The target was the UPF0102 protein A2Y75_05865 from Actinomycetota.

Target sequence: MRNMGLRQIGIAGEDKACRFLRWHGYHILERNYRSPFGELDIIASRGKWLVFCEVKARSSGERDMALAAVDGTRQQRMARAASHYLSAKGNNEKDCRFDVIALLKDGAKWRIEHVKDAFEVSQS

Starting nanobody, numbered sequentially along the chain: EVQLVESGGGLVQPGRSLTLSCAASGFTFSIVDMGWYRQAPGKQRELVAAILPDFILYADSVKGRFTISRDNAKNSIYLQMNSLRPEDTALYYCAAIYIGSWNPYWGQGTQVTVSS

Co-folded model of the target and the binder:
């Protein structure tokens, strides 16, 4: 069976996630933000929120689209990247939030779920 | 010059149907995402539906009742609104967004009023 690889589905899914966010009124600030200790797929803003997004794109053979969980290692990498971004930006007056956008490619169509406030940064 | 012209609004009774149309001109149609927003009196403008090349978005409140479609040959999108309810009463706006742009182009709106 000819599937797009997970990397190709991830790249296509990130473009769709940005378009989804724009249609919901988000302003895209960064894509593929990298820091020495972690990465963020999308950084966006809307109103008082500064949002750090993980994009999870899956083929139709994966049934976990509704499970937008981000494992602890990935959460820490995202938190470190967010801290780096905030440090480089200087003052930040917005409330921060970590979201997941889960996409499932099903043939020629996509199903999209936006999980707001998917996890909080752990101090431990 | 980019132009979006909505039509098809009107006064209808609950349970009835309407079809809205939006004719677009002045841009390259293949790289534009299109959709419908609505604004009821005293409320913020909200997404109703959007049609992108490989997925469609619907607000939860209209899923199963409204259908968005696109005719590239006519440079138009449509919103079929079935089983209309009084809470669907609003000014309906056509919107177009180029990929990579953050500024939507807006139409002037077409009024839909659902009352007995």
């Amino acid at each position: 069976m000819r599937n797009m690889g997970l990397r190709q589905i991830g790249i296509a899914g990130e473009d769709k996630a940005c378009r989804f966010l724009r249609w919901h009124g988000y302003h895209i600030l960064e894509r593929n933000y990298r820091s020495p200790f972690g990465e963020l797929d999308i950084i966006a803003s809307r109103g008082k929120w500064l949002v750090f997004c993980e994009v999870k794109a899956r083929s139709s053979g994966e049934r976990d689209m509704a499970l937008a969980a981000v494992d602890g290692t990935r959460q820490q990498r995202m938190a470190r990247a967010a801290s780096h971004y905030l440090s480089a930006k200087g003052n930040n007056e917005k409330d921060c939030r970590f979201d997941v956008i889960a996409l499932l490619k099903d043939g020629a169509k996509w199903r999209i779920e936006h999980v707001k406030d998917a996890f909080e940064v752990s101090q431990s | 010059e980019v132009q979006l012209v909505e039509s098809g609004g009107g006064l209808v009774q609950p349970g009835r149907s309407l079809t809205l149309s939006c004719a677009a001109s002045g841009f390259t149609f293949s790289i534009v995402d299109m959709g419908w927003y609505r604004q009821a009196p005293g409320k913020q403008r909200e997404l109703v539906a959007a049609i992108l090349p490989d997925f469609i978005l619907y607000a939860d409140s209209v899923k199963g009742r409204f259908t968005i479609s696109r005719d590239n040959a006519k440079n138009s999108i449509y919103l079929q609104m079935n089983s209309l309810r009084p809470e669907d009463t609003a000014l309906y706006y056509c919107a177009a967004i180029y990929i990579g742009s953050w500024n939507p182009y807006w139409g002037q709106g077409t009024q839909v009023t659902v009352s007995s």

All structures and binding effects here were computed rather than measured, and could be mistaken.

The first step, F55Y in the nanobody's CDR2, was predicted to bind more weakly than the start. F55 had rested against the target's K16, W110 and I112, and with tyrosine the binder could not be placed reliably. The added hydroxyl may have been a poor match for this largely nonpolar patch.

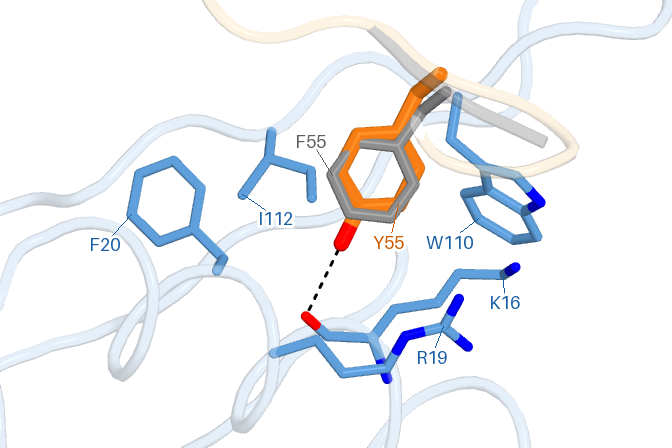
F55Y near target K16, R19, F20, W110 and I112, with the old side chain in gray, the new one in orange and the target's residues in blue. The close-ups each come from a single predicted structure, whose polar contacts are dashed; the discussion ignores those that don't recur across predictions.

Again from the starting design, D33I in CDR1 was disfavored by the calculation. D33 had formed a salt bridge with the target's R19 while leaning on its W23. Isoleucine has no charge to offer an arginine, which probably mattered, though the variant gave no dependable complex to inspect.

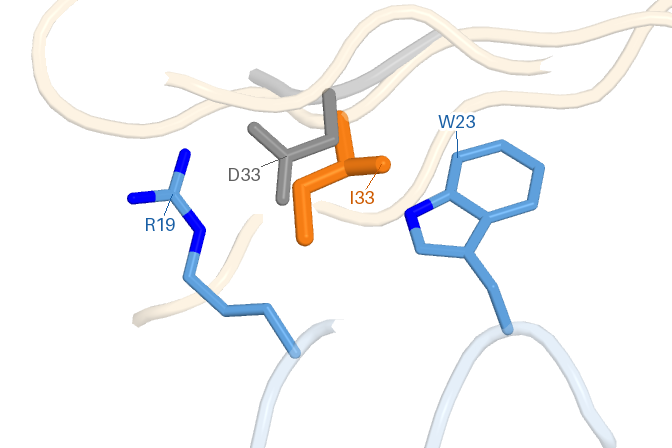
D33I laid onto the earlier design's pose, with target R19 and W23.

Back in CDR2, F55L was predicted to bind more tightly, and it became the best design so far. Leucine touched the same target residues as phenylalanine, K16, W110 and I112, while the binder's D54 stopped packing against K16. Those contacts alone did not explain the gain. Perhaps a smaller, flexible side chain fitted the patch more comfortably than a rigid ring.

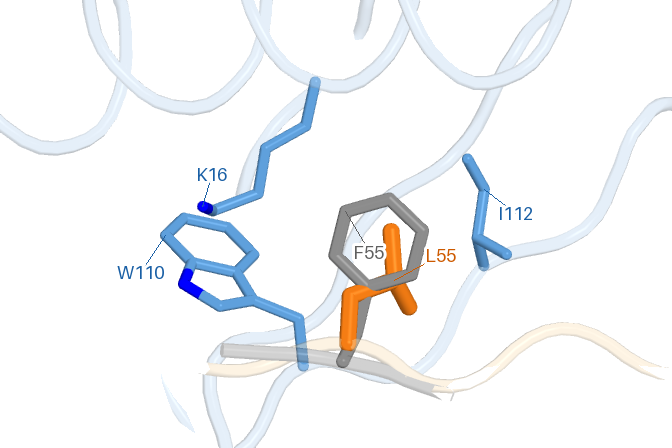
F55L with target K16, W110 and I112.

With L55 carried forward, D33S was predicted to bind far worse. No trustworthy binding arrangement emerged. Serine is polar but short and neutral, so it could not reproduce the salt bridge to the target's R19, and it presumably offered less surface to W23.

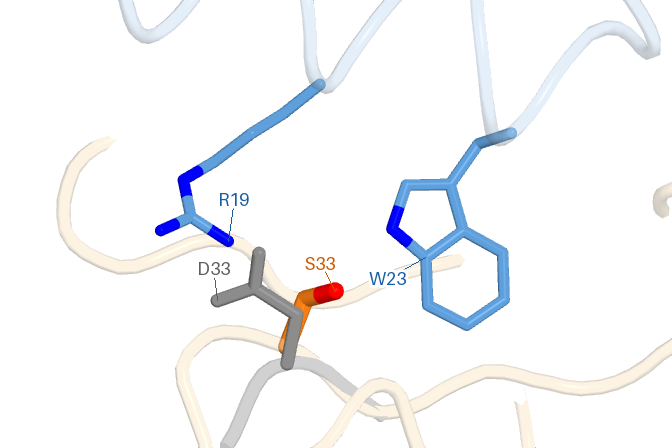
D33S overlaid on the earlier design's pose, beside target R19 and W23.

At the same position, D33Q was strongly disfavored, and the binder's placement was again uncertain. Glutamine is longer than aspartate and can form hydrogen bonds, but it is uncharged. Polarity alone, it seemed, could not stand in for a compact acid opposite the target's R19.

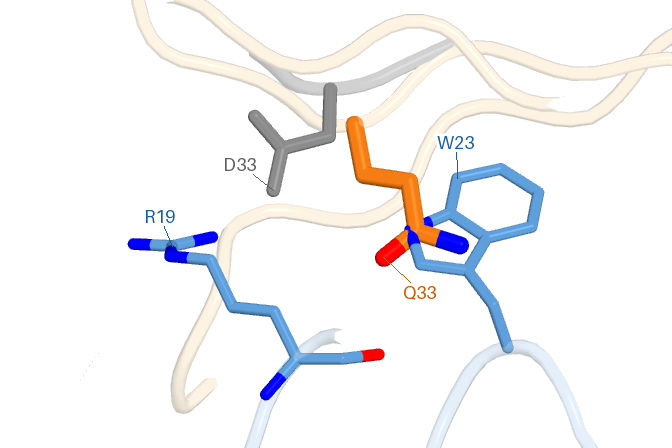
D33Q superimposed on the earlier design's pose, with target R19 and W23.

The next step, A95W in CDR3, was predicted to impair binding severely. The alanine's methyl group had sat directly against the target's W23, and the variant yielded no reliable complex. Most likely there was no room for a second indole ring in a space that W23 already filled.

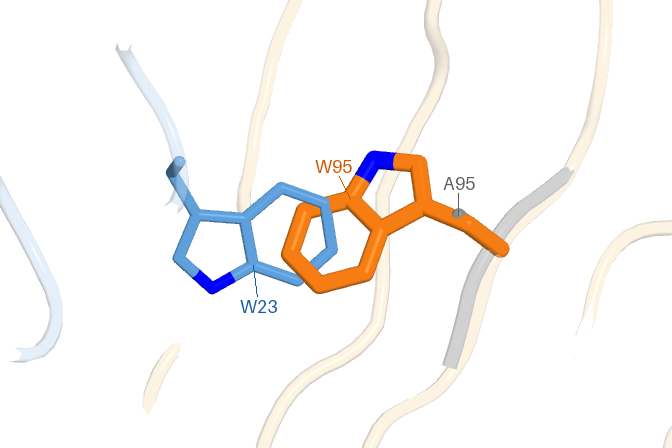
A95W laid onto the earlier design's pose, next to target W23.

In CDR2, P53D was predicted to bind much more tightly, and it joined L55 in the best design so far. Proline had made no lasting contact with the target, and the aspartate only grazed the target's R19. Around it, however, the binder's D54 gained a salt bridge to target K105, and packing against target W23 was gained by the binder's L52 and lost by its L57. Replacing proline may have let the loop settle differently, while the extra negative charge plausibly suited a surface rich in lysine and arginine.

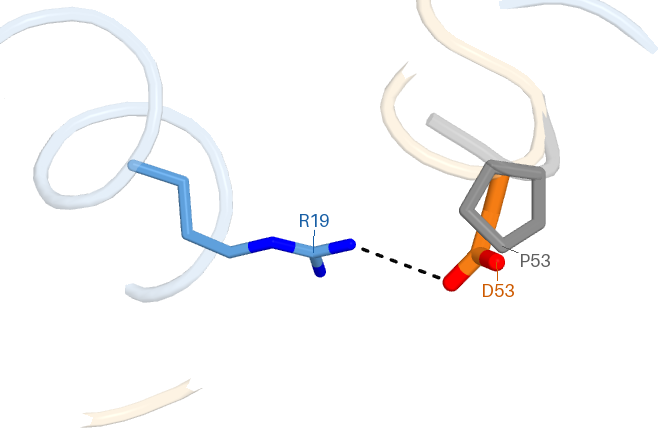
P53D with target R19.

On that background, P104Q in CDR3 was predicted to improve binding and was kept as well. Where proline had no steady partner, glutamine hydrogen-bonded to the target's R22 and lay against it. The binder's nearby W102 also gained packing with target C18 and R19, plus a backbone hydrogen bond to R22. The benefit may therefore have come from both the new amide and a better-seated loop.

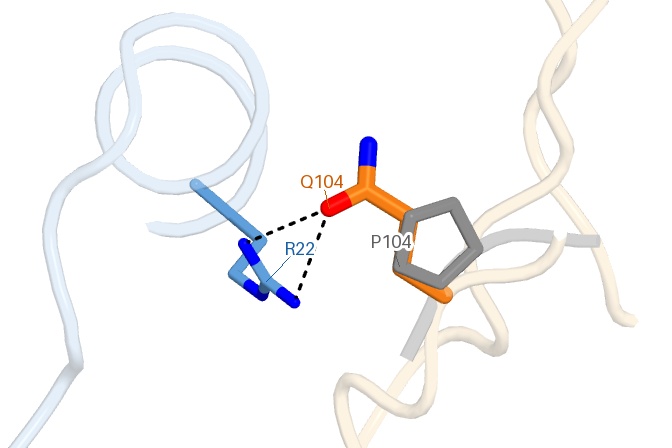
P104Q with target R22.

The mutation L55F, which restored the starting residue, was predicted to bind worse than the best design so far. Phenylalanine kept the target's K16 and I112 but lost W110, and the binder's D54 lost its packing and hydrogen bonds with W110, including the one between their backbones. The ring apparently disturbed its neighbor's hold on that target strand, and leucine stayed.

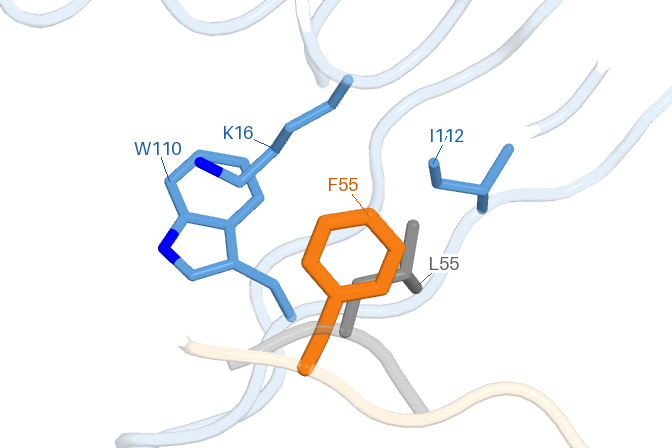
L55F with target K16, W110 and I112.

A larger ring at that site, L55W, was predicted to bind far more weakly. Tryptophan actually reached more of the target, adding F20 and L103 to leucine's partners and hydrogen-bonding to the backbone of W110. But the binder's D54 lost its salt bridge to K105 and its hydrogen bonds to W110. The broader contact seemed a poor trade for the polar interactions next door.

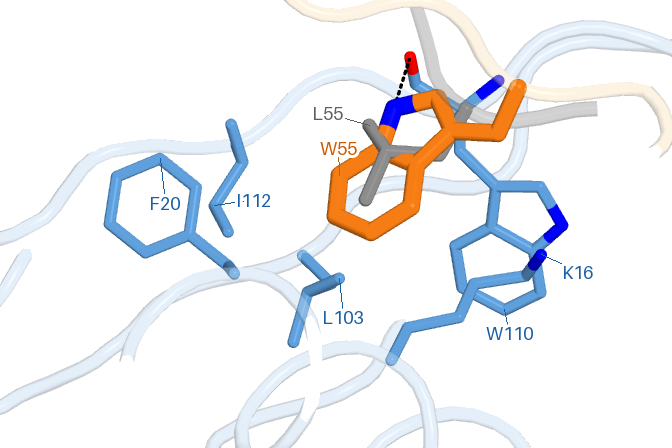
L55W among target K16, F20, L103, W110 and I112.

Elsewhere in CDR2, L52R was heavily disfavored by the calculation. Leucine had nestled against the target's R19 and W23. With arginine the nanobody docked differently, and the new side chain lay against target F37 and R80, close to the like charge of R80. A long, positive residue beside R19 probably made the original arrangement untenable.

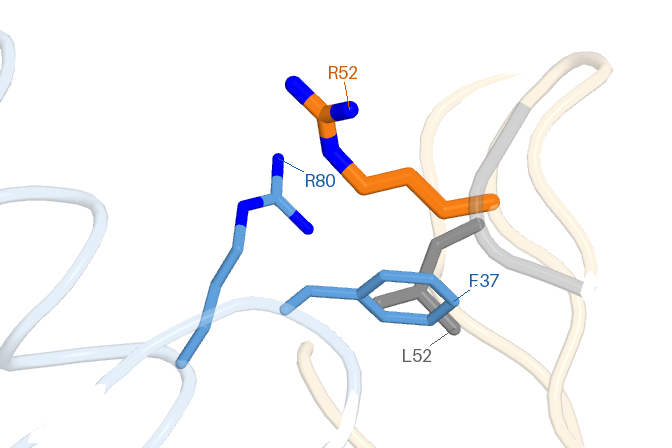
L52R with target F37 and R80, the old binder laid onto the new pose.

In CDR1, G35N was predicted to bind much worse. Glycine had only brushed the target's W23, and with asparagine the docking became uncertain. Such a light contact need not mean spare room: the absence of a side chain may have been what let W23 fit.

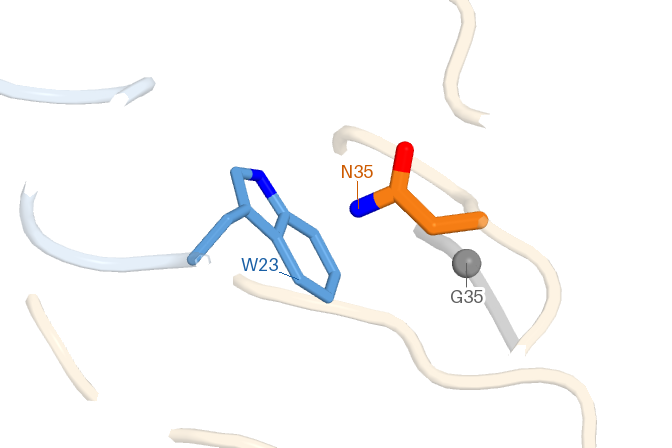
G35N with target W23.

The following step, D33L, was predicted to impair binding greatly, and left no convincing model of the complex. Leucine resembles aspartate in its branching and could in principle cover the target's W23, but it cannot pair with R19. That pointed again to the importance of the charge.

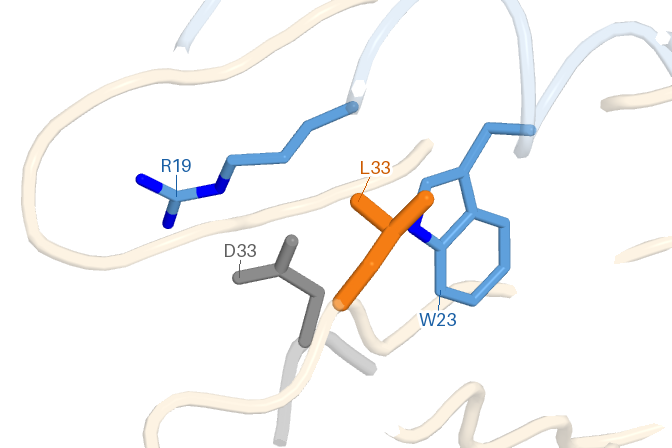
D33L overlaid on the earlier design's pose, with target R19 and W23.

Then D33I, this time in the design carrying D53, L55 and Q104, was predicted to bind far more weakly. As before, the nanobody found no well-defined position. The acid now present at binder position 53 apparently could not compensate for losing the bridge from D33 to the target's R19.

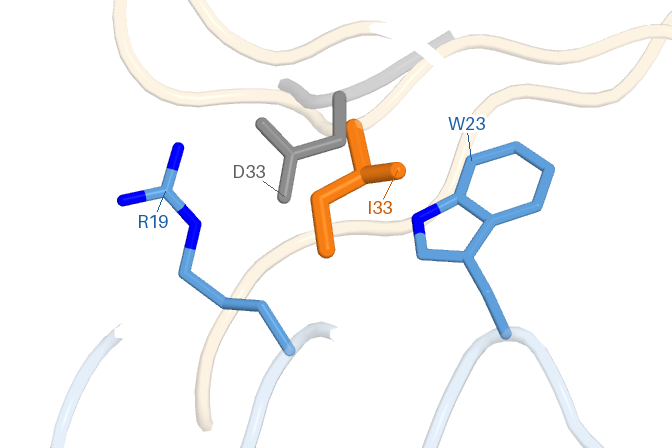
D33I superimposed on the earlier design's pose, beside target R19 and W23.

In CDR2, D54N left predicted binding about the same. The salt bridges to the target's K16 and K105 disappeared, but asparagine hydrogen-bonded to K16 and the backbone of A108, touched A108, and kept both the packing and the backbone-to-backbone bond with W110. Farther away, the binder's Q104 stopped packing against target R22. The new contacts may have offset the losses, and aspartate was retained.

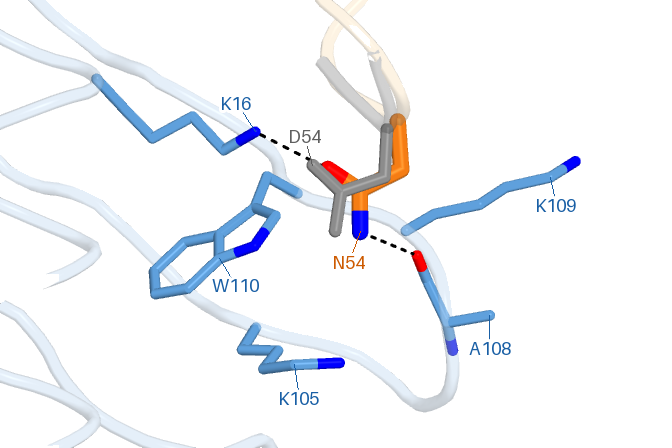
D54N with target K16, K105, A108, K109 and W110.

The CDR3 mutation I99Y was neither favored nor disfavored by the calculation, and it was not carried forward. Both side chains lay against the target's R19, so the ring and its hydroxyl appeared to add little to what isoleucine already supplied.

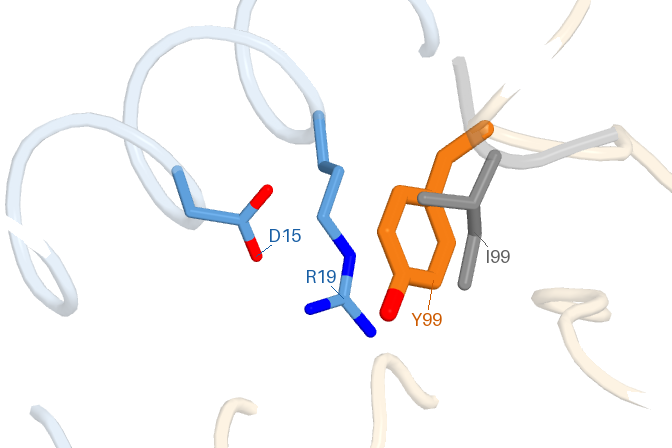
I99Y with target D15 and R19.

Returning to CDR2, L55V was predicted to bind more weakly. Valine still met the target's K16, W110 and I112, but the binder's D54 lost its packing against W110. Being shorter and branched nearer the backbone, valine may have filled the patch less well, which suggested that leucine's advantage lay in shape as well as size.

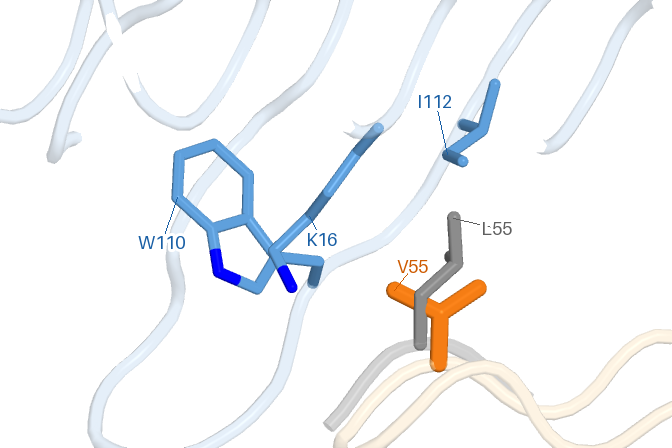
L55V with target K16, W110 and I112.

The best design overall combined P53D, F55L and P104Q. It was predicted to bind far better than the start, with a confidently modelled interface.

Its sequence was: EVQLVESGGGLVQPGRSLTLSCAASGFTFSIVDMGWYRQAPGKQRELVAAILDDLILYADSVKGRFTISRDNAKNSIYLQMNSLRPEDTALYYCAAIYIGSWNQYWGQGTQVTVSS

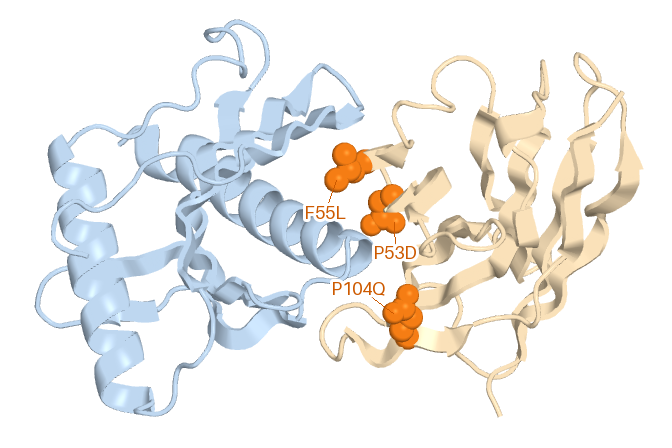
The whole final complex, with the target in pale blue, the binder in pale orange and the side chains that differ from the start as orange spheres.

So what did this target want from a binder? The predictions favored a close-fitting, mostly nonpolar cradle for W23 on the target's helix, built from the binder's Y37, L47, A50, L52, A95 and I97, with positions 35 and 95 kept small. They also favored aspartate at binder position 33, paired with the target's R19, over every replacement tried. In the final model, the binder's D53 formed a salt bridge with that arginine too.

Against the target's K16, W110 and I112, the calculation preferred leucine at binder position 55, beside an aspartate or asparagine at 54 that kept its backbone bond to W110. In CDR3, it favored glutamine at 104, which engaged the target's R22 together with the binder's W102, and it accepted either isoleucine or tyrosine at 99. The binder changes to avoid, according to these predictions, were a neutral residue at 33, arginine at 52, added bulk at 35 or 95, and an aromatic ring or valine at 55.